A helical minibinder against the penicillinase repressor of Pedobacter sp. BMA

Target sequence: MLKNKFNRIEMQILEALWIQENLLSRDILENVNSSKIAYSTLSMSLRLLENKGFISHRKVNNAFHYYAILKKEDYLVSLIKGILDGHFSSNQDELINYIH

Starting binder, 67 residues: MSLREIVEAIQDIGENFPTASKEEKLKGLNILIEIAKEQYKKGYISEKYKELLISDTKEKIKEIENQ

The predicted pose of the binder on its target:
Amino acid sequence: MLKNKFNRIEMQILEALWIQENLLSRDILENVNSSKIAYSTLSMSLRLLENKGFISHRKVNNAFHYYAILKKEDYLVSLIKGILDGHFSSNQDELINYIH
Amino acid sequence: MSLREIVEAIQDIGENFPTASKEEKLKGLNILIEIAKEQYKKGYISEKYKELLISDTKEKIKEIENQ
Repeated sequence: MLKNKFNRIEMQILEALWIQENLLSRDILENVNSSKIAYSTLSMSLRLLENKGFISHRKVNNAFHYYAILKKEDYLVSLIKGILDGHFSSNQDELINYIH
Repeated sequence: MSLREIVEAIQDIGENFPTASKEEKLKGLNILIEIAKEQYKKGYISEKYKELLISDTKEKIKEIENQ
């Protein structure tokens, strides 16, 4: 249910990877830096998204390049289906993202 | 509408849905149908997903209308 609710930083990461499929974490940071986050906060968010299976990486020239596993259309469908199935809630996951 | 605006609209409907009145629920469900149609027109979801979402949402509308 709540695993398809992303905080602001997670959503910005996914949006960047839906536009461009192979980004270094540094490039992702530039895409999300309107939120003024530290690199360590970005690295944590990337690790969490990867552990949940929504993104992955590959090593190219000794650097990690990230790409989205979760497709944009699947995400939008999951949001709507969550509402229809009675599994949509926003409040509990926001506390997890507050520590950033 | 940008992707962010569409996601926020869906999230607002979902956050309010459990406590919404019957009329508010029906209004939100009709907005979801319009979102699915528009996302298909823009090429962001497939025809298969559009048809599934609309069918499932119309079934939910009928359930609520019968309450």

The site centred on a helical stretch of the target, where L76, V77, L79, I80, I83 and L84 formed a hydrophobic surface with K72, E73 and K81 alongside. The binder met it with three helices and the loop between the second and third. All structures and outcomes here are computed, and none has been checked by experiment. Each step mutated the baseline, meaning the best design up to that point.

Step 1 gave the binder S46G and D56N, and the result was a predicted loss of binding. Loop residue S46 had made a backbone hydrogen bond to target E73, and D56 in helix 3 a salt bridge to target K81. The variant could not be placed reliably. Asparagine lacks the charge for that bridge and glycine may have loosened the loop, so either could have contributed.

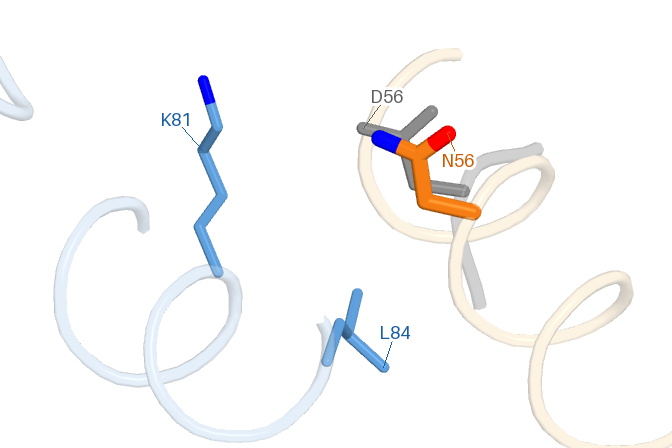
D56N near target K81 and L84, with the old side chain gray, the new one orange and target residues blue. These views use one predicted model apiece and draw its polar contacts as dashes; the text goes by what most predictions agree on, which may be fewer bonds.

Step 2 brought E15L and L53D, which greatly worsened predicted binding. Binder E15 in helix 1 had paired with target K5, while L53 in helix 3 had lain against target V77, I80 and K81. No trustworthy pose emerged. A carboxylate on that largely nonpolar patch was probably costly, though a salt bridge was removed too.

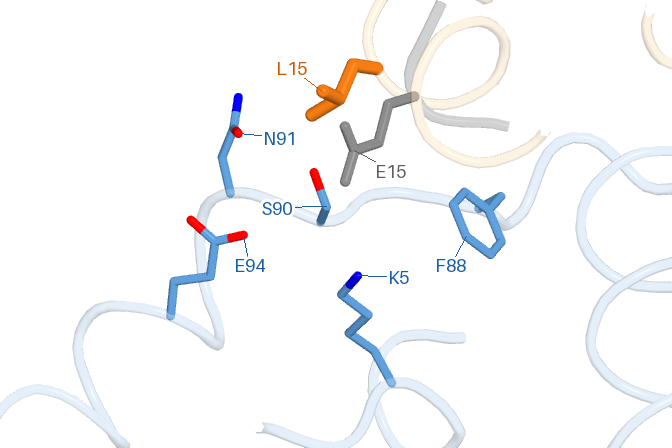
E15L overlaid on the earlier pose, near target K5, F88 and E94.

The mutation in step 3 was L32K, and the modelled hold became far looser, with no dependable pose. This helix 2 leucine had rested on target I80 and I83. The likely cost was burying a charge where nothing could pair with it.

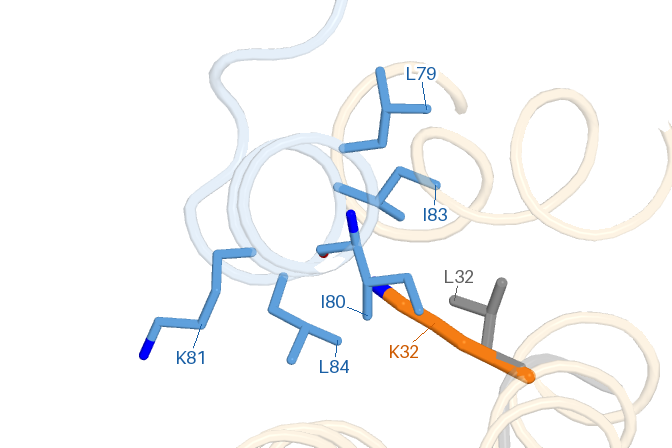
L32K overlaid on the earlier pose, near target I80, I83 and L84.

With Q11F, P18A and I45V in step 4, predicted binding improved, and all three entered the baseline. In helix 1, Q11 had reached only target F88, whereas the phenylalanine also touched L2, N4, K5 and L79. Position 18 made no lasting contact either way, and V45 sat against target E73 as the isoleucine had. The ring's wider footprint was the most plausible cause, but it was not tested alone.

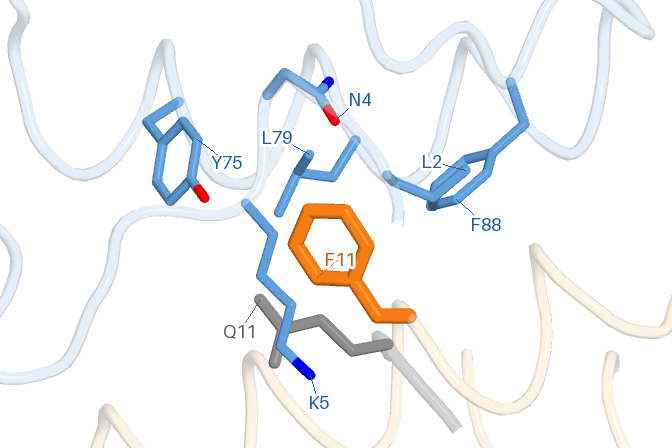
Q11F among target L2, N4, K5, L79 and F88.

In step 5, the I10V and K60R variant lost much of the baseline's predicted strength and had no reliable pose. Binder I10 in helix 1 had contacted target L79 and I80, and K60 in helix 3 had lain along target L84. Both mutations look conservative, yet valine may have left a gap, or arginine's broad tip may have fitted poorly.

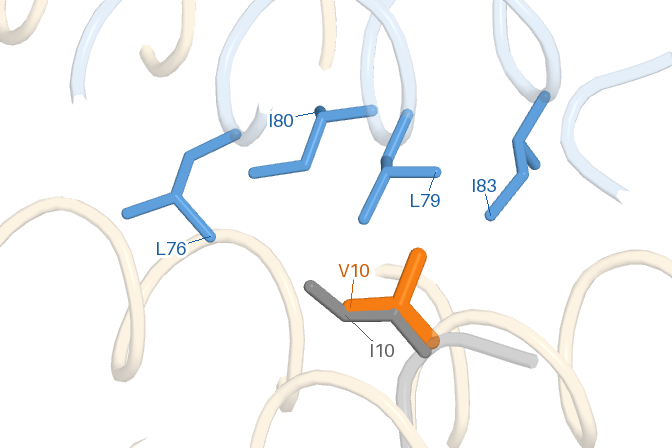
I10V near target L76, L79, I80 and I83.

Step 6 applied E8D, I10R and Y44R, for a large predicted loss and again no credible placement. Binder E8 had held no persistent contact, while loop residue Y44 had leaned on target K72. The arginines put positive charge beside that lysine and in I10's hydrophobic spot at L79 and I80, and both were plausible liabilities.

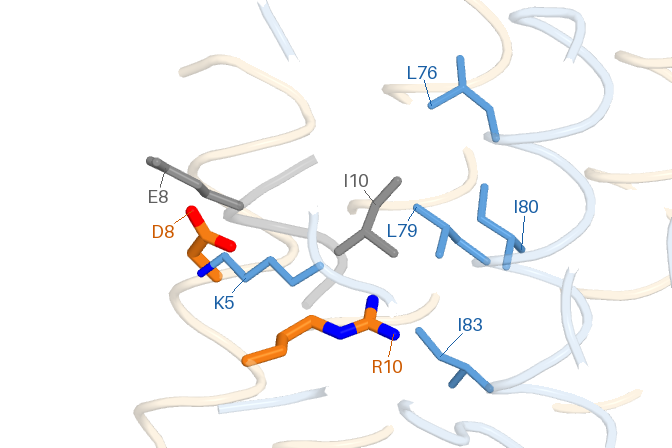
I10R and E8D overlaid on the earlier pose, near target K5, L79 and I80.

Step 7 tried Y44W and Y49S, which improved modelled binding and were carried forward. The tryptophan kept the contact with target K72. In helix 3, Y49 had touched target E73 and V77 and hydrogen-bonded to D74; the serine gave up V77 and D74 but hydrogen-bonded to E73, and binder S46 gained a further bond to that glutamate. Small hydroxyl groups may suit this carboxylate, although the larger ring at 44 could also have helped.

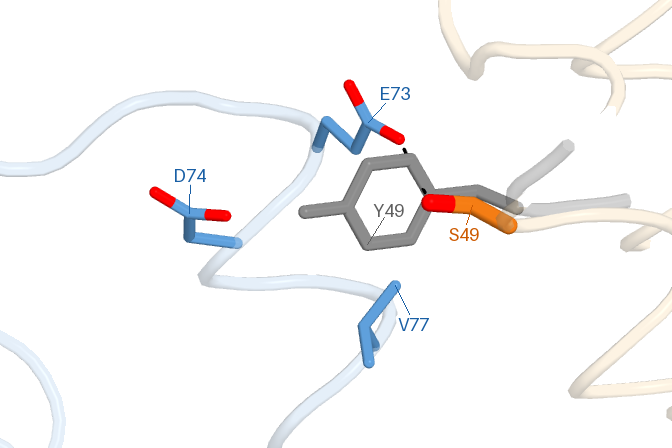
Y49S beside target E73, D74 and V77.

Step 8 made E15D, I31T and K48R, and the predicted grip was much looser. The binder adopted a different pose, in which R48 of helix 3, previously a lysine without stable contacts, touched target Q12 and formed a salt bridge with the target's E15. The binder's own position 15 lost its faint touch on F88, and position 31 in helix 2 stayed uninvolved. The new ion pair evidently did not make up for leaving the old arrangement.

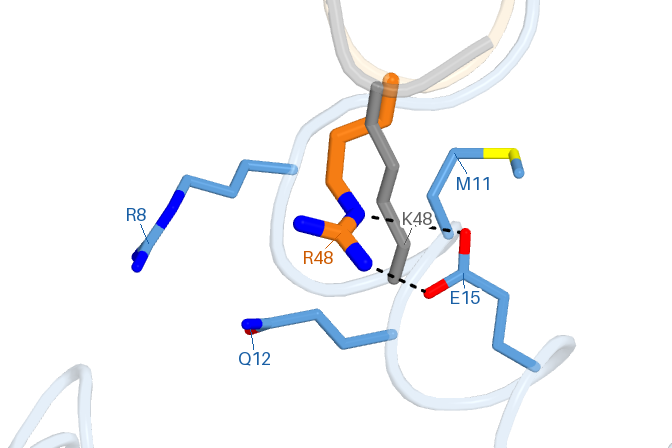
K48R near target R8, M11, Q12 and E15, with the old binder overlaid on the new pose.

For T57S in step 9, predicted binding held steady, and the baseline was kept. This helix 3 threonine had sat against target L84, which the serine only grazed. Its methyl group apparently contributed little.

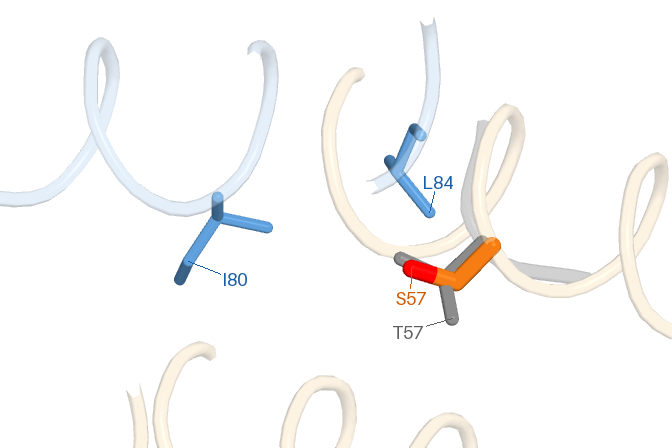
T57S near target I80 and L84.

The Q39W and T57M variant of step 10 roughly matched the baseline's predicted strength and was not adopted. Position 39 in helix 2 kept target L76, position 57 kept L84, and both now reached I80. Binder L3, V7 and E15 picked up target L76, L79 and M1 respectively, but I10 and L32 lost I80. The larger side chains seemed to redistribute the packing without improving it.

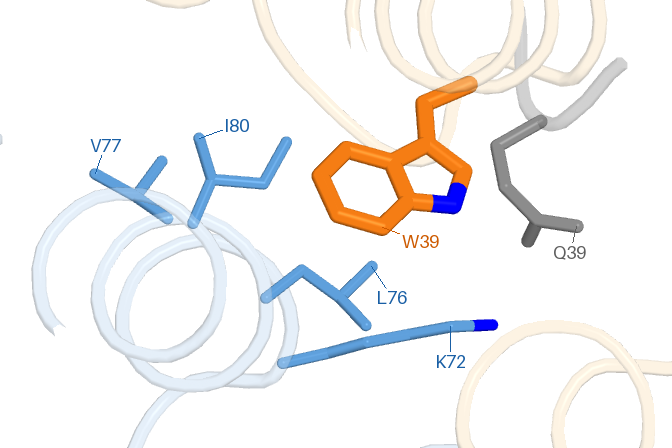
Q39W near target K72, L76, V77 and I80.

When the binder took on R4M, Q39R and L53K in step 11, predicted binding fell sharply and no pose could be trusted. Replacing R4 in helix 1 removed a like charge near target R8. However, Q39 had touched target L76 and L53 had covered V77 and I80, so the new charges on that hydrophobic surface probably outweighed any relief.

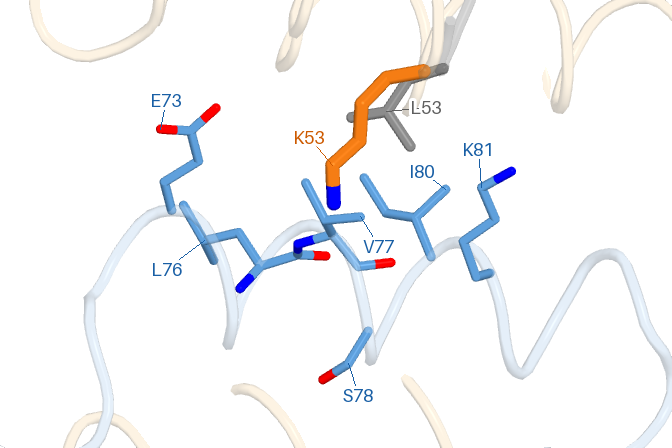
L53K overlaid on the earlier pose, near target V77, I80 and K81.

Step 12 introduced E15Y and V45H, which worsened computed binding. Binder E15 had only skimmed target F88, whereas the tyrosine touched S90 and Q92 and hydrogen-bonded to the latter. H45 traded valine's light touch on target E73 and L76 for a backbone hydrogen bond to E73. These contacts did not explain the loss.

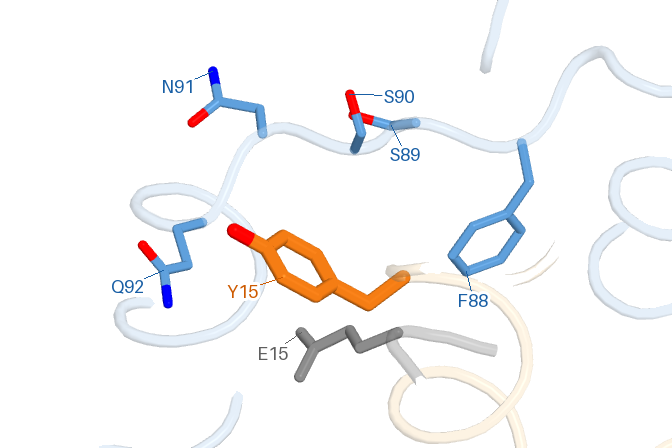
E15Y near target F88, S90 and Q92.

Step 13 was L52M, which left the predicted hold about the same and was set aside. This helix 3 leucine had brushed target K81, while the methionine settled against V77. The position appeared to be peripheral.

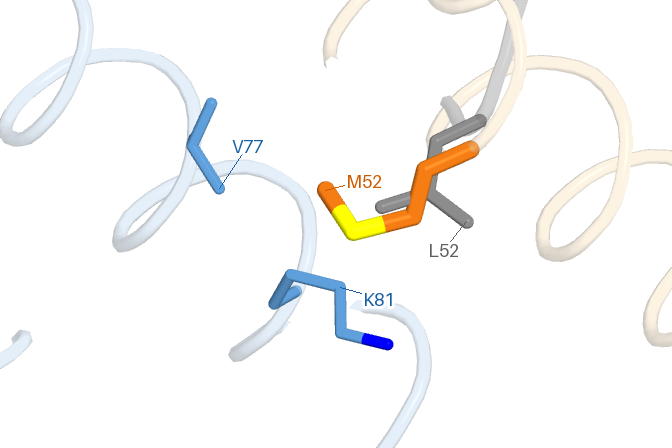
L52M near target V77 and K81.

With Q39I in step 14, predicted binding improved, giving a new baseline. Like the glutamine, the isoleucine contacted target L76, and binder L3 and W44 now closed onto that leucine too. A compact nonpolar side chain probably suited it better than an amide and let its neighbours settle, whereas tryptophan, paired with T57M, had brought no net gain.

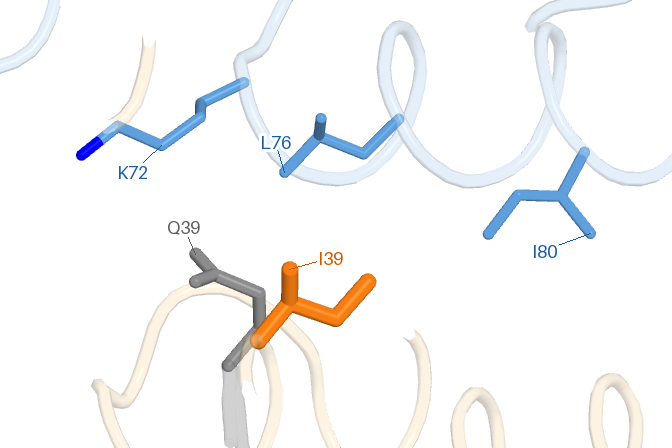
Q39I near target K72, L76 and I80.

In step 15, the E15D, F17Q and L32F variant was predicted to bind far more weakly than the baseline. Binder F17 in helix 1 had covered target I83, but the glutamine only glanced off L84. F32 kept target I80 while swapping I83 for L84, and binder I13 lost I83 as well. D15 now lay against target F88, previously just skimmed by the glutamate, and F11 lost that contact. Uncovering I83 was a likely cause, though no one mutation could be singled out.

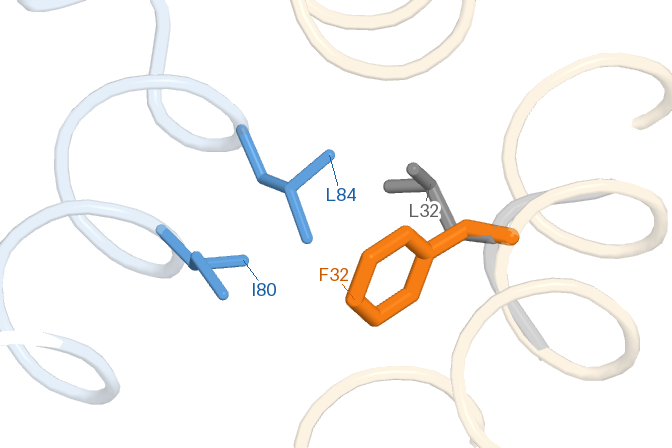
L32F near target I80 and L84, with the old binder overlaid on the new pose.

Step 16 combined L32E and I39W, producing a large predicted loss and no reliable pose. These positions had covered target I80 and I83, and target L76, respectively. Tryptophan at 39 had been tolerated in another background, while lysine at 32 had been damaging by itself, so the charge at 32 was the stronger suspect.

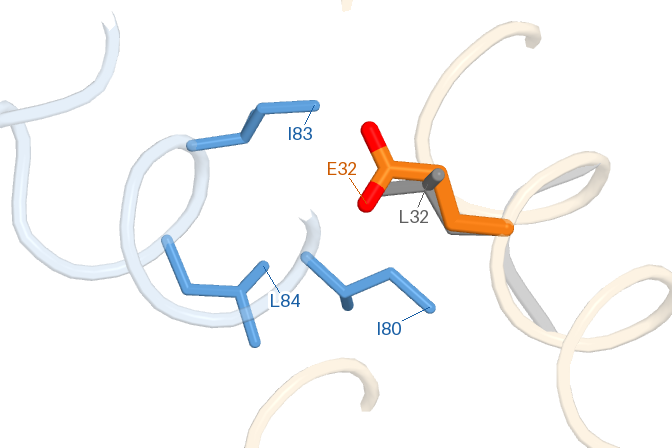
L32E overlaid on the earlier pose, near target I80, I83 and L84.

The best design was the baseline from step 14, carrying Q11F, P18A, Q39I, Y44W, I45V and Y49S. It had a confidently modelled interface and was predicted to bind far better than the starting binder.

Final sequence: MSLREIVEAIFDIGENFATASKEEKLKGLNILIEIAKEIYKKGWVSEKSKELLISDTKEKIKEIENQ

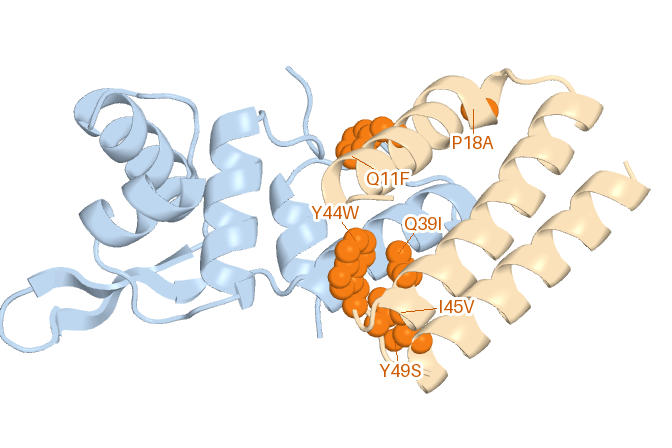
The final complex, with the target pale blue, the binder pale orange and side chains that differ from the start as orange spheres.

Overall, the predictions favored close nonpolar cover of the target's hydrophobic surface. Binder I10, L32 and L53 shared target I80, with I13, F17 and L32 over I83, and L3, I39 and W44 around L76. A compact hydrophobic residue at 39 was the only gain isolated by a single mutation. The preferred design also had an aromatic ring at 11 reaching target L79 and F88, serines at 46 and 49 bonding to target E73, and an aspartate at 56 facing target K81, though these were only ever changed alongside other positions. Positions 52 and 57 tolerated modest changes.

The predictions argued against charge at binder position 32 and, less directly, at 10, 39 and 53, and against mutations that uncovered target I83. Added bulk or a new polar contact did not guarantee better modelled binding.